# Editing a minibinder against a cyanobacterial DUF309 domain

The target, a DUF309 domain-containing protein from Cyanophyceae, offers a mostly helical site where aromatic and aliphatic side chains lie among acidic and other polar ones. A binder has to cover the greasy parts without stranding the polar groups beside them.

Target sequence: MPQEFWRGIEEFNREEFYACHDTLEAIWMEAGEPQRSFYQGILQISVGLYHLSDRNWRGAVVLLGEGISKLAYYQPDYLEIDIENLLGQTSQLLKALQEAGPEKITDFSDGKIEKPKIVRIDD

Starting binder, 69 residues: GFEELKKILKEALEEILSSSSSKEEKLEKIKELAKKIKKIAKEKGFTPQEEFEFYLLFFKYIDKAEEQQ

Predicted structure:
């Protein structure tokens, strides 16, 4: 994997979701399948988490759901990423958002909830 | 402004999708359009929120183009 990919993952895990998107978008633009859809799924989760931090409930729900659907085909792991773990965390967050509704979006403000983390699998 | 550009972008994406181009050519045109919109967003000072509204459209149209035969 390119060094830029791992920088994007580090940015994701530091909750720097705009930066993560910029870094991974550049890779996604030049990618072919099967890796392009993988990058797109990660991008959609990152943009969704950015919308969550911006209190945009609908943007968060739509993009988190689409990202989960896109990445489902890469389970349990892909390119040294634990996909099953990421989707488990993201699905739990999405379910909580859907159950709370847009009126309770501030319950998901930064520091009030644990955001998904991307776990690298070492061999 | 932002709303006018968003309308122009959606129209351009519909034209790309409905064209006689191959699936691969459509995908390339959509990606090139995304690069242009990113540059315009910087020049116009659009917020990250506004920029990310464009990506909702791009992801939608990428998926639509991939579904074509």
């Amino acid at each position: 994997m390119p060094q830029e990919f791992w920088r994007g993952i580090e940015e994701f895990n530091r909750e720097e979701f705009y930066a993560c998107h910029d870094t991974l978008e550049a890779i996604w633009m030049e990618a072919g399948e099967p890796q392009r859809s993988f990058y797109q799924g990660i991008l959609q989760i990152s943009v969704g988490l950015y919308h969550l931090s911006d209190r945009n409930w609908r943007g968060a729900v739509v993009l988190l759901g689409e990202g989960i659907s896109k990445l489902a085909y890469y389970q349990p792991d892909y390119l040294e990423i634990d996909i099953e773990n990421l989707l488990g965390q993201t699905s739990q967050l999405l379910k909580a958002l859907q159950e709370a509704g847009p009126e309770k979006i501030t319950d998901f403000s930064d520091g009030k909830i644990e955001k998904p983390k991307i776990v690298r699998i070492d061999d | 402004g932002f709303e006018e550009l968003k309308k122009i972008l959606k129209e351009a994406l519909e034209e790309i999708l409905s064209s006689s181009s191959s699936k691969e050519e459509k995908l390339e045109k959509i990606k090139e359009l995304a690069k242009k919109i990113k540059k315009i967003a910087k020049e116009k000072g659009f917020t990250p929120q506004e920029e990310f509204e464009f990506y909702l459209l791009f992801f939608k149209y990428i998926d639509k183009a991939e579904e074509q035969q």

All structures and binding outcomes here were computed, and none was measured. The starting design met the target with its second and third helices. In each round, a script edited the incumbent, the best design so far, and the variant was compared with it. Residues belong to the binder unless marked as the target's.

## Round 1: Ala34 to Gly

Ala34, in helix 2, only grazed target Met29. Glycine brought a predicted loss, and the starting design stayed. The variant could not be placed confidently on the target, so contacts offered no explanation.

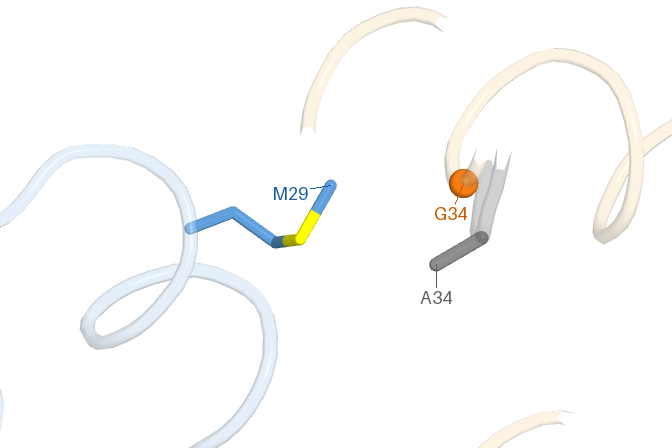
Ala34 to Gly near target Met29, with the old side chain gray, the new one orange and target residues blue. These views use one predicted model apiece and draw its polar contacts as dashes; only those that persist from model to model count as bonds in the text.

## Round 2: Tyr55 to Phe

Tyr55, in helix 3, lay against target His21 and Glu25, hydrogen bonding to the latter. Phenylalanine came out ahead in the prediction and was kept. The ring traded target Glu25 for Trp28, Gln40 and Leu43 while retaining His21. Without a hydroxyl to satisfy, it probably settled more easily into these less polar surroundings.

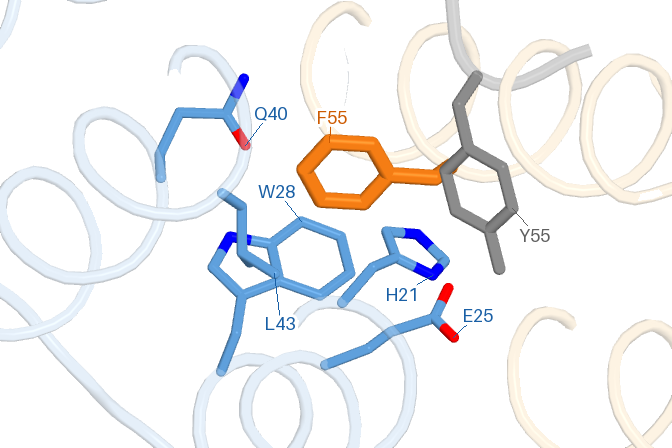
Tyr55 to Phe, with target His21, Glu25, Trp28, Gln40 and Leu43.

## Round 3: Leu56 to Tyr, Phe59 to His

In helix 3, Leu56 rested on target Leu63, and Phe59 on target Gln40 and Lys70. The pair gave a predicted gain and was carried forward. Tyr56 only brushed target Glu66, while His59 met target Trp28, Gln40 and Gln44, and Lys60 gained a salt bridge to target Glu66. A polar ring may suit the glutamines, but neither edit was isolated.

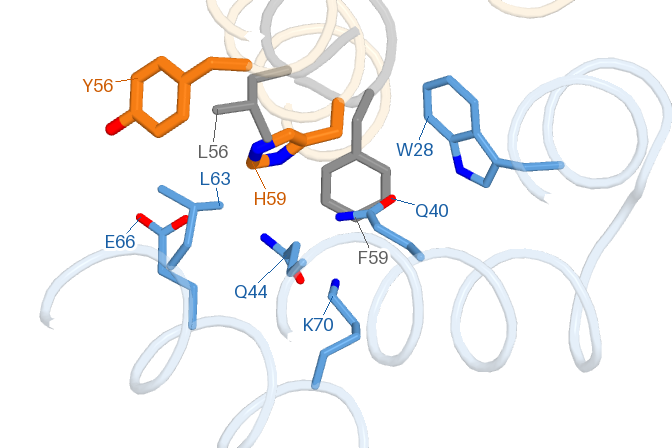
Phe59 to His and Leu56 to Tyr, with target Trp28, Gln40, Gln44, Leu63, Glu66 and Lys70.

## Round 4: His59 to Trp

His59 sat against target Trp28, Gln40 and Gln44. Tryptophan was predicted to be neutral, so the incumbent stood. The larger ring additionally reached target His21, Leu43 and Leu63, but Lys31 and Ala34 lost their packing on target Met29. Gains and losses may have cancelled.

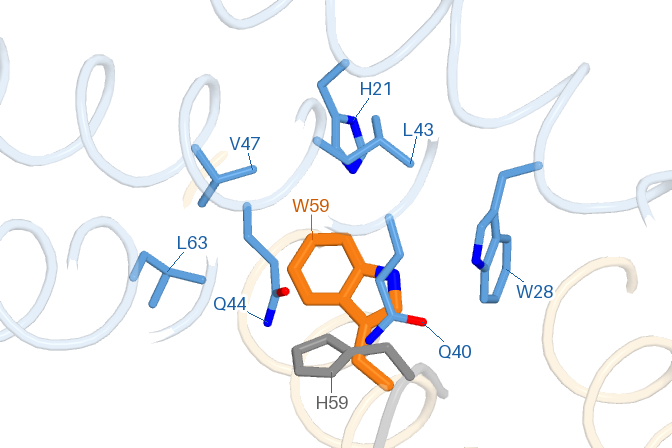
His59 to Trp, with target His21, Trp28, Gln40, Leu43, Gln44 and Leu63.

## Round 5: Ala34 to Gly

Ala34 now packed against target Met29. This time glycine made no real difference to the prediction and was not kept. It scarcely reached the methionine, suggesting that this contact mattered little here. The same edit can fare differently as its surroundings change.

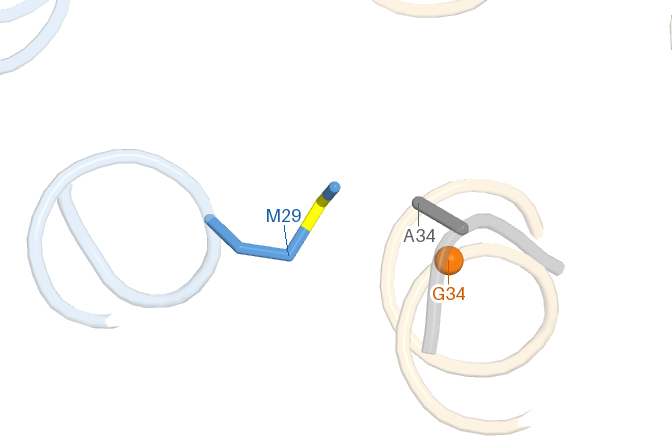
Ala34 to Gly, with target Met29.

## Round 6: Lys35 to His, Lys38 to Arg, His59 to Trp

In helix 2, Lys35 formed a salt bridge with target Glu30, while Lys38 paired with target Asp22 and Glu25 and leaned on Met29. His59 touched target Trp28, Gln40 and Gln44. The combination was predicted to be beneficial and became the incumbent.

His35 hydrogen bonded to target Glu30 and packed on Met29. Arg38 kept the lysine's contacts and added a hydrogen bond to the backbone of target Asp22, as its broad guanidinium group allows. Trp59 again extended to target His21, Leu43 and Leu63. Since tryptophan alone had been neutral, the gain probably needed one or both helix 2 edits.

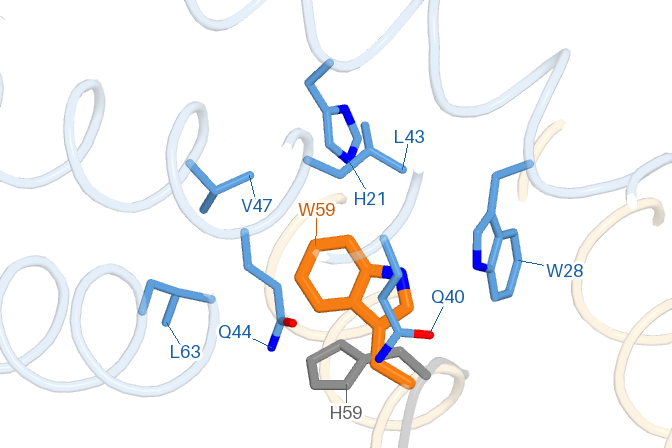
His59 to Trp, with target His21, Trp28, Gln40, Leu43, Gln44 and Leu63.

## Round 7: Phe55 to Tyr, Asp63 to Thr

Phe55 now lay on target Glu25, Trp28 and Met29, and Asp63, further along helix 3, bridged to target Lys70. A large predicted loss followed, and both edits were dropped. Tyr55 hydrogen bonded to target Gln40, while Thr63 held no lasting contact. Both the restored hydroxyl, consistent with round 2, and the missing charge may have contributed.

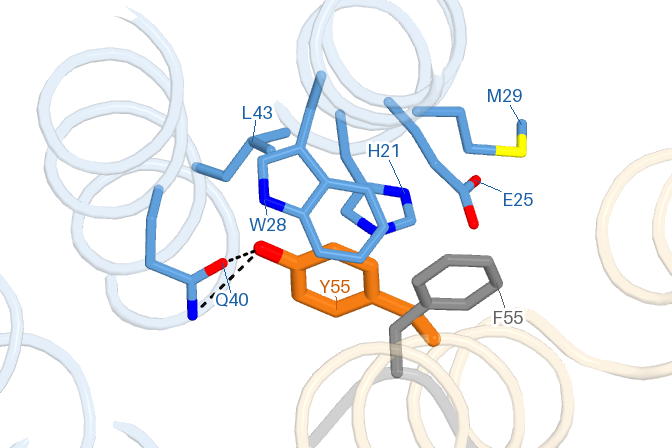
Phe55 to Tyr, with target His21, Glu25, Trp28, Met29, Gln40 and Leu43.

## Round 8: Phe52 to Tyr, Asp63 to Asn

Phe52, in helix 3, nestled among target Tyr18, His21, Val47 and Tyr50; Asp63 paired with target Lys70. The variant fell far behind in the prediction and was discarded. No reliable binding arrangement emerged. Burying a hydroxyl or neutralizing the aspartate could each have been costly.

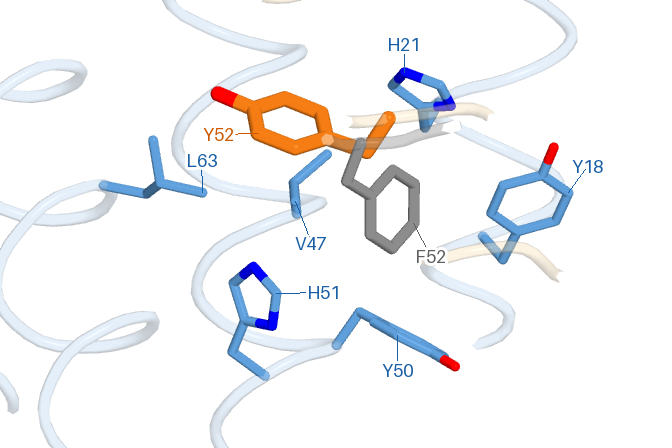
Phe52 to Tyr, with target Tyr18, His21, Val47 and Tyr50.

## Round 9: Ala34 to Val

Ala34 touched target Met29. Valine left the prediction essentially unchanged, so alanine stayed. Val34 reached target Trp28 as well, but Phe55 exchanged target Met29 for His21. The extra bulk seemed to redistribute packing without improving it.

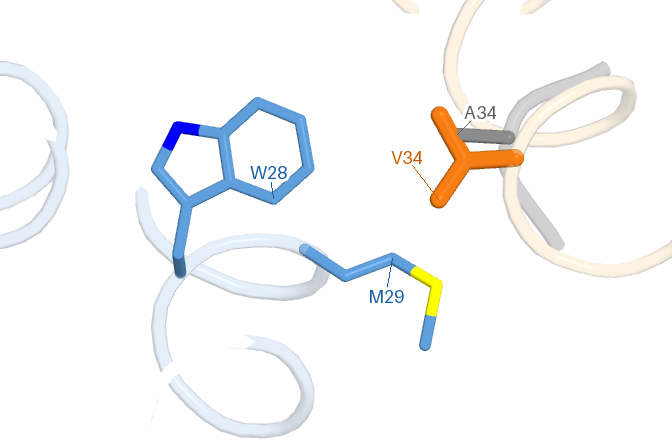
Ala34 to Val, with target Trp28 and Met29.

## Round 10: Phe52 to Asn, Phe55 to His, Trp59 to Gln

These rings lined one face of helix 3, covering the target from Tyr18 and Tyr50 across to Trp28 and Leu63. Replacing them was predicted to be strongly deleterious, and the incumbent remained. The complex could not be modelled with confidence. Smaller, polar side chains presumably gave up too much hydrophobic packing, though their shares could not be separated.

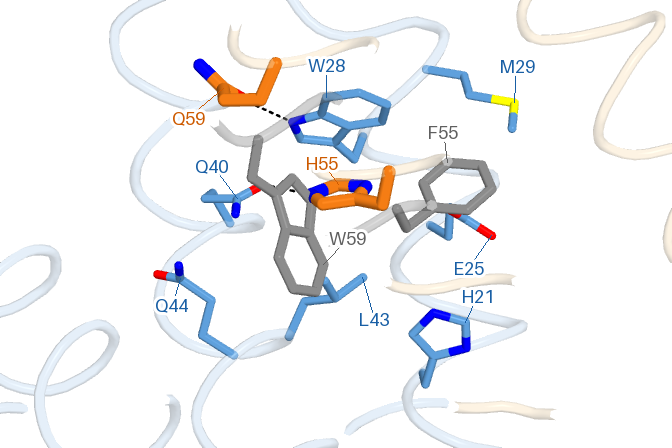
Trp59 to Gln and Phe55 to His, with target His21, Glu25, Trp28, Met29, Gln40 and Leu43.

## Round 11: Arg38 to His, Gln49 to Ser

Arg38 engaged target Asp22, Glu25 and Met29, while Gln49, early in helix 3, hydrogen bonded to target Tyr50 and Asp54. The pair produced a large predicted loss and was set aside. His38 hydrogen bonded to target Glu25 but formed no salt bridge, and Ser49 hardly reached its partners. Shorter side chains and a lost charge were plausible causes.

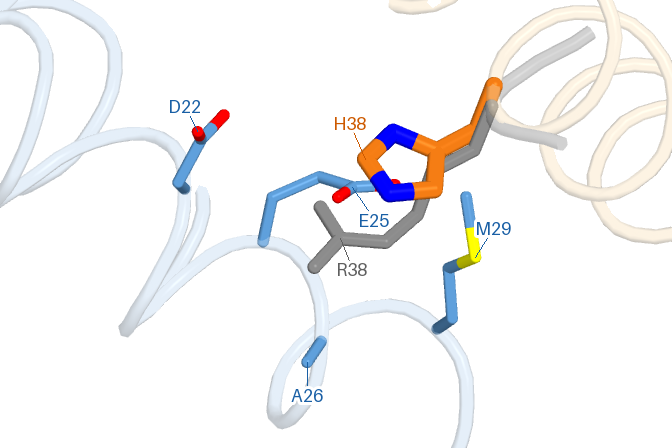
Arg38 to His, with target Asp22, Glu25, Ala26 and Met29.

## Round 12: Phe52 to Val

Phe52 contacted target Tyr18, His21, Val47 and Tyr50. Valine came out far behind in the prediction and was not adopted. It touched only target Val47, abandoning the surrounding rings. This single edit suggested that hydrophobicity was insufficient here without the reach of a flat aromatic ring.

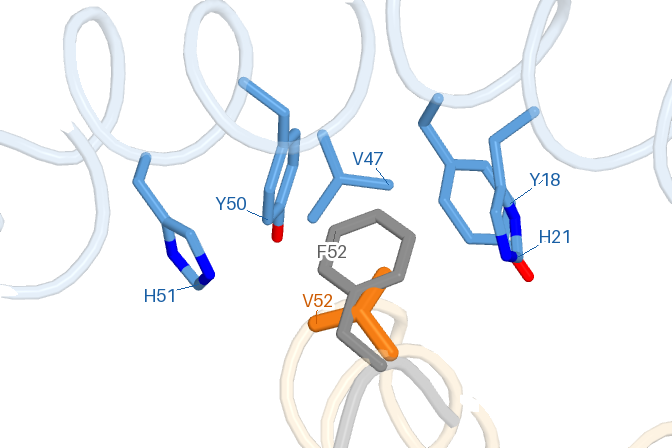
Phe52 to Val, with target Tyr18, His21, Val47 and Tyr50.

## Round 13: Arg38 to Leu, Glu51 to Ile, Tyr56 to Lys

Arg38 bridged target Asp22 and Glu25. Glu51, in helix 3, hydrogen bonded to target Tyr18 but sat near the like-charged target Glu25. Tyr56 lay on target Val62, Leu63 and Glu66, hydrogen bonding to the last. The predicted loss was large, and nothing was kept. Leu38 and Ile51 made only glancing contacts, while Lys56 hydrogen bonded to target His51 and retained Leu63. Lost polar pairings probably outweighed any relief from repulsion.

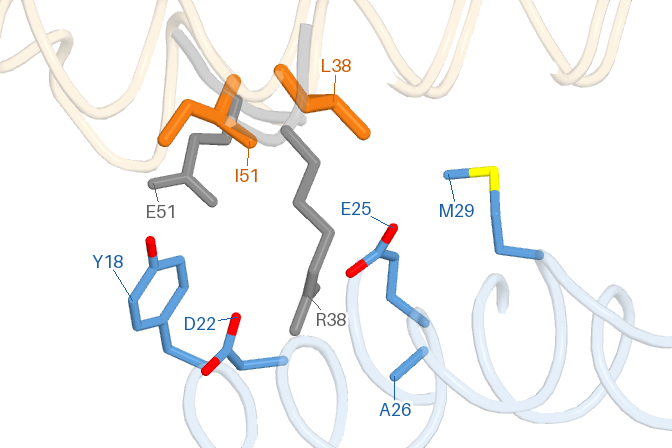
Arg38 to Leu and Glu51 to Ile, with target Tyr18, Asp22, Glu25 and Met29.

## Round 14: Phe55 to Pro, Lys60 to Tyr, Glu66 to Arg

Along helix 3, Phe55 packed on target Glu25, Trp28 and Met29, and Lys60 paired with target Glu66. The binder's own Glu66 bridged to target Arg36, close to target Glu33. These edits were predicted to be highly deleterious and were dropped. No dependable placement was found. Proline may have distorted the helix, and neither other replacement could preserve its original salt bridge.

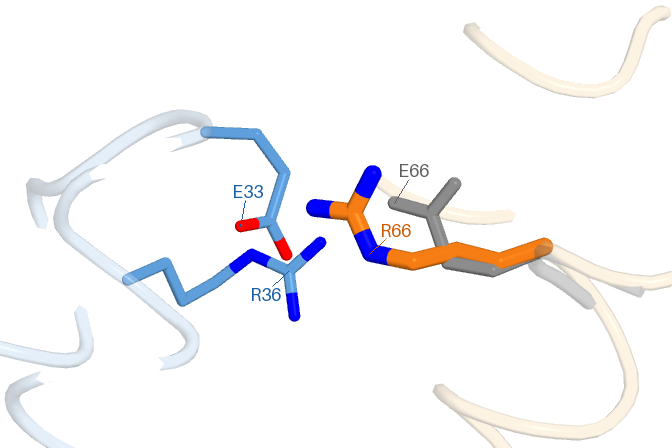
Glu66 to Arg, with the variant laid onto the earlier design's pose beside target Glu33 and Arg36.

## Round 15: Ile62 to Met

Ile62, in helix 3, rested against target Trp28 and Arg36. Methionine yielded a predicted gain and entered the incumbent. It kept the same partners, while Phe58 newly packed on target Trp28 and Glu66 on target Glu33. The flexible, unbranched side chain may have let this end of the helix seat more closely.

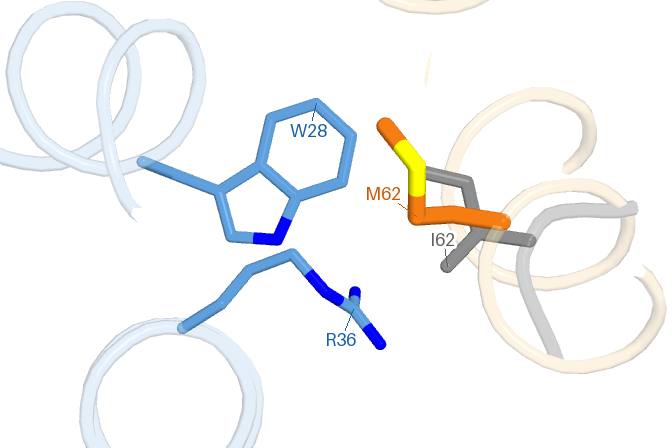
Ile62 to Met, with target Trp28 and Arg36.

## Round 16: His35 to Tyr

His35 packed on target Met29 and hydrogen bonded to target Glu30. Tyrosine was neutral in the prediction, so histidine stayed. Tyr35 preserved both interactions and added packing on target Glu30, while Trp59 lost target Leu63. Either polar ring apparently served.

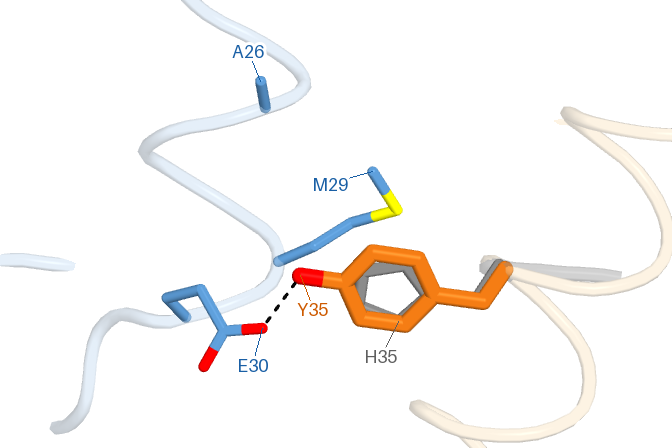
His35 to Tyr, with target Ala26, Met29 and Glu30.

## Round 17: Lys31 to Arg, Glu66 to Asn

Lys31, in helix 2, hydrogen bonded to the backbone of target Ala31, and Glu66 pressed against the like-charged target Glu33. The pair came out level in the prediction and was not retained. Arg31 met target Met29 and formed a salt bridge with Glu30, while Asn66 hydrogen bonded to target Glu33. These peripheral exchanges looked favorable, and the contacts did not explain the lack of gain.

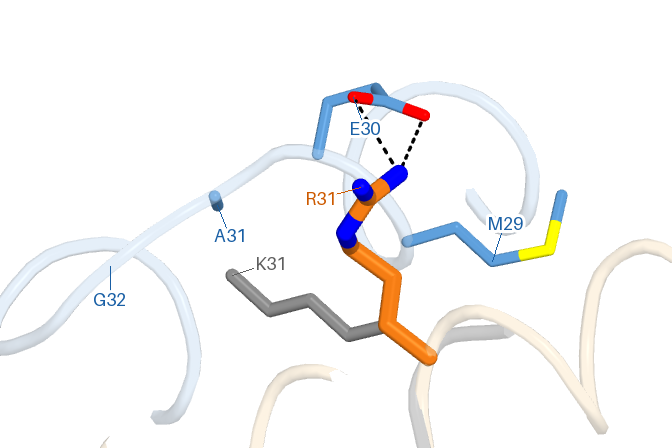
Lys31 to Arg, with target Met29, Glu30, Ala31 and Gly32.

## The final design

The best design came from round 15 and carried His35, Arg38, Phe55, Tyr56, Trp59 and Met62. It came out far ahead of the start in the prediction, with a confidently modelled interface.

Final binder: GFEELKKILKEALEEILSSSSSKEEKLEKIKELAHKIRKIAKEKGFTPQEEFEFFYLFWKYMDKAEEQQ

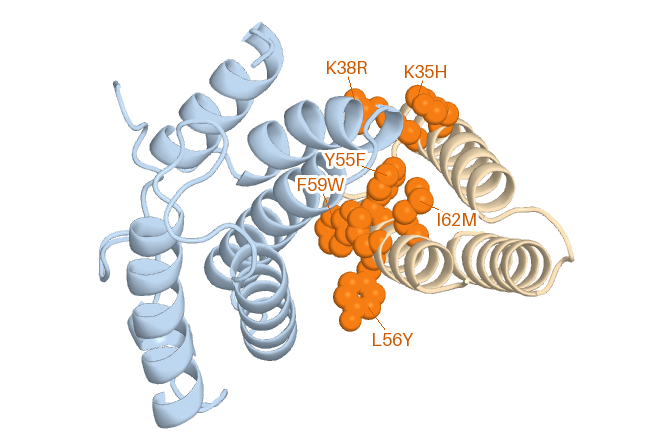
The final complex, with the target pale blue, the binder pale orange and side chains that differ from the start as orange spheres.

## What this target wants

The predictions favored a largely aromatic face on helix 3. Phe52 belonged among target Tyr18, His21, Val47 and Tyr50, while hydroxyl-free Phe55 and flexible Met62 suited the surface around target Trp28. Both had support from single edits, as did Phe52. Trp59 covered more of the target than histidine but gained only alongside other changes.

Around that core, the favored designs matched the target's polar groups: Arg38 with target Asp22 and Glu25, Asp63 with target Lys70, Gln49 with target Asp54, Tyr56 with target Glu66, and a polar ring at 35 with target Glu30. Most of this evidence came from combined edits and was less certain. Positions 31, 34 and 66 offered no predicted gain from the changes tried.

The predictions argued against shrinking Phe52, making the aromatic face broadly polar, or putting proline within helix 3. Every variant that removed the charge at 38 or 63 also fell far behind in the prediction, though always with other edits present.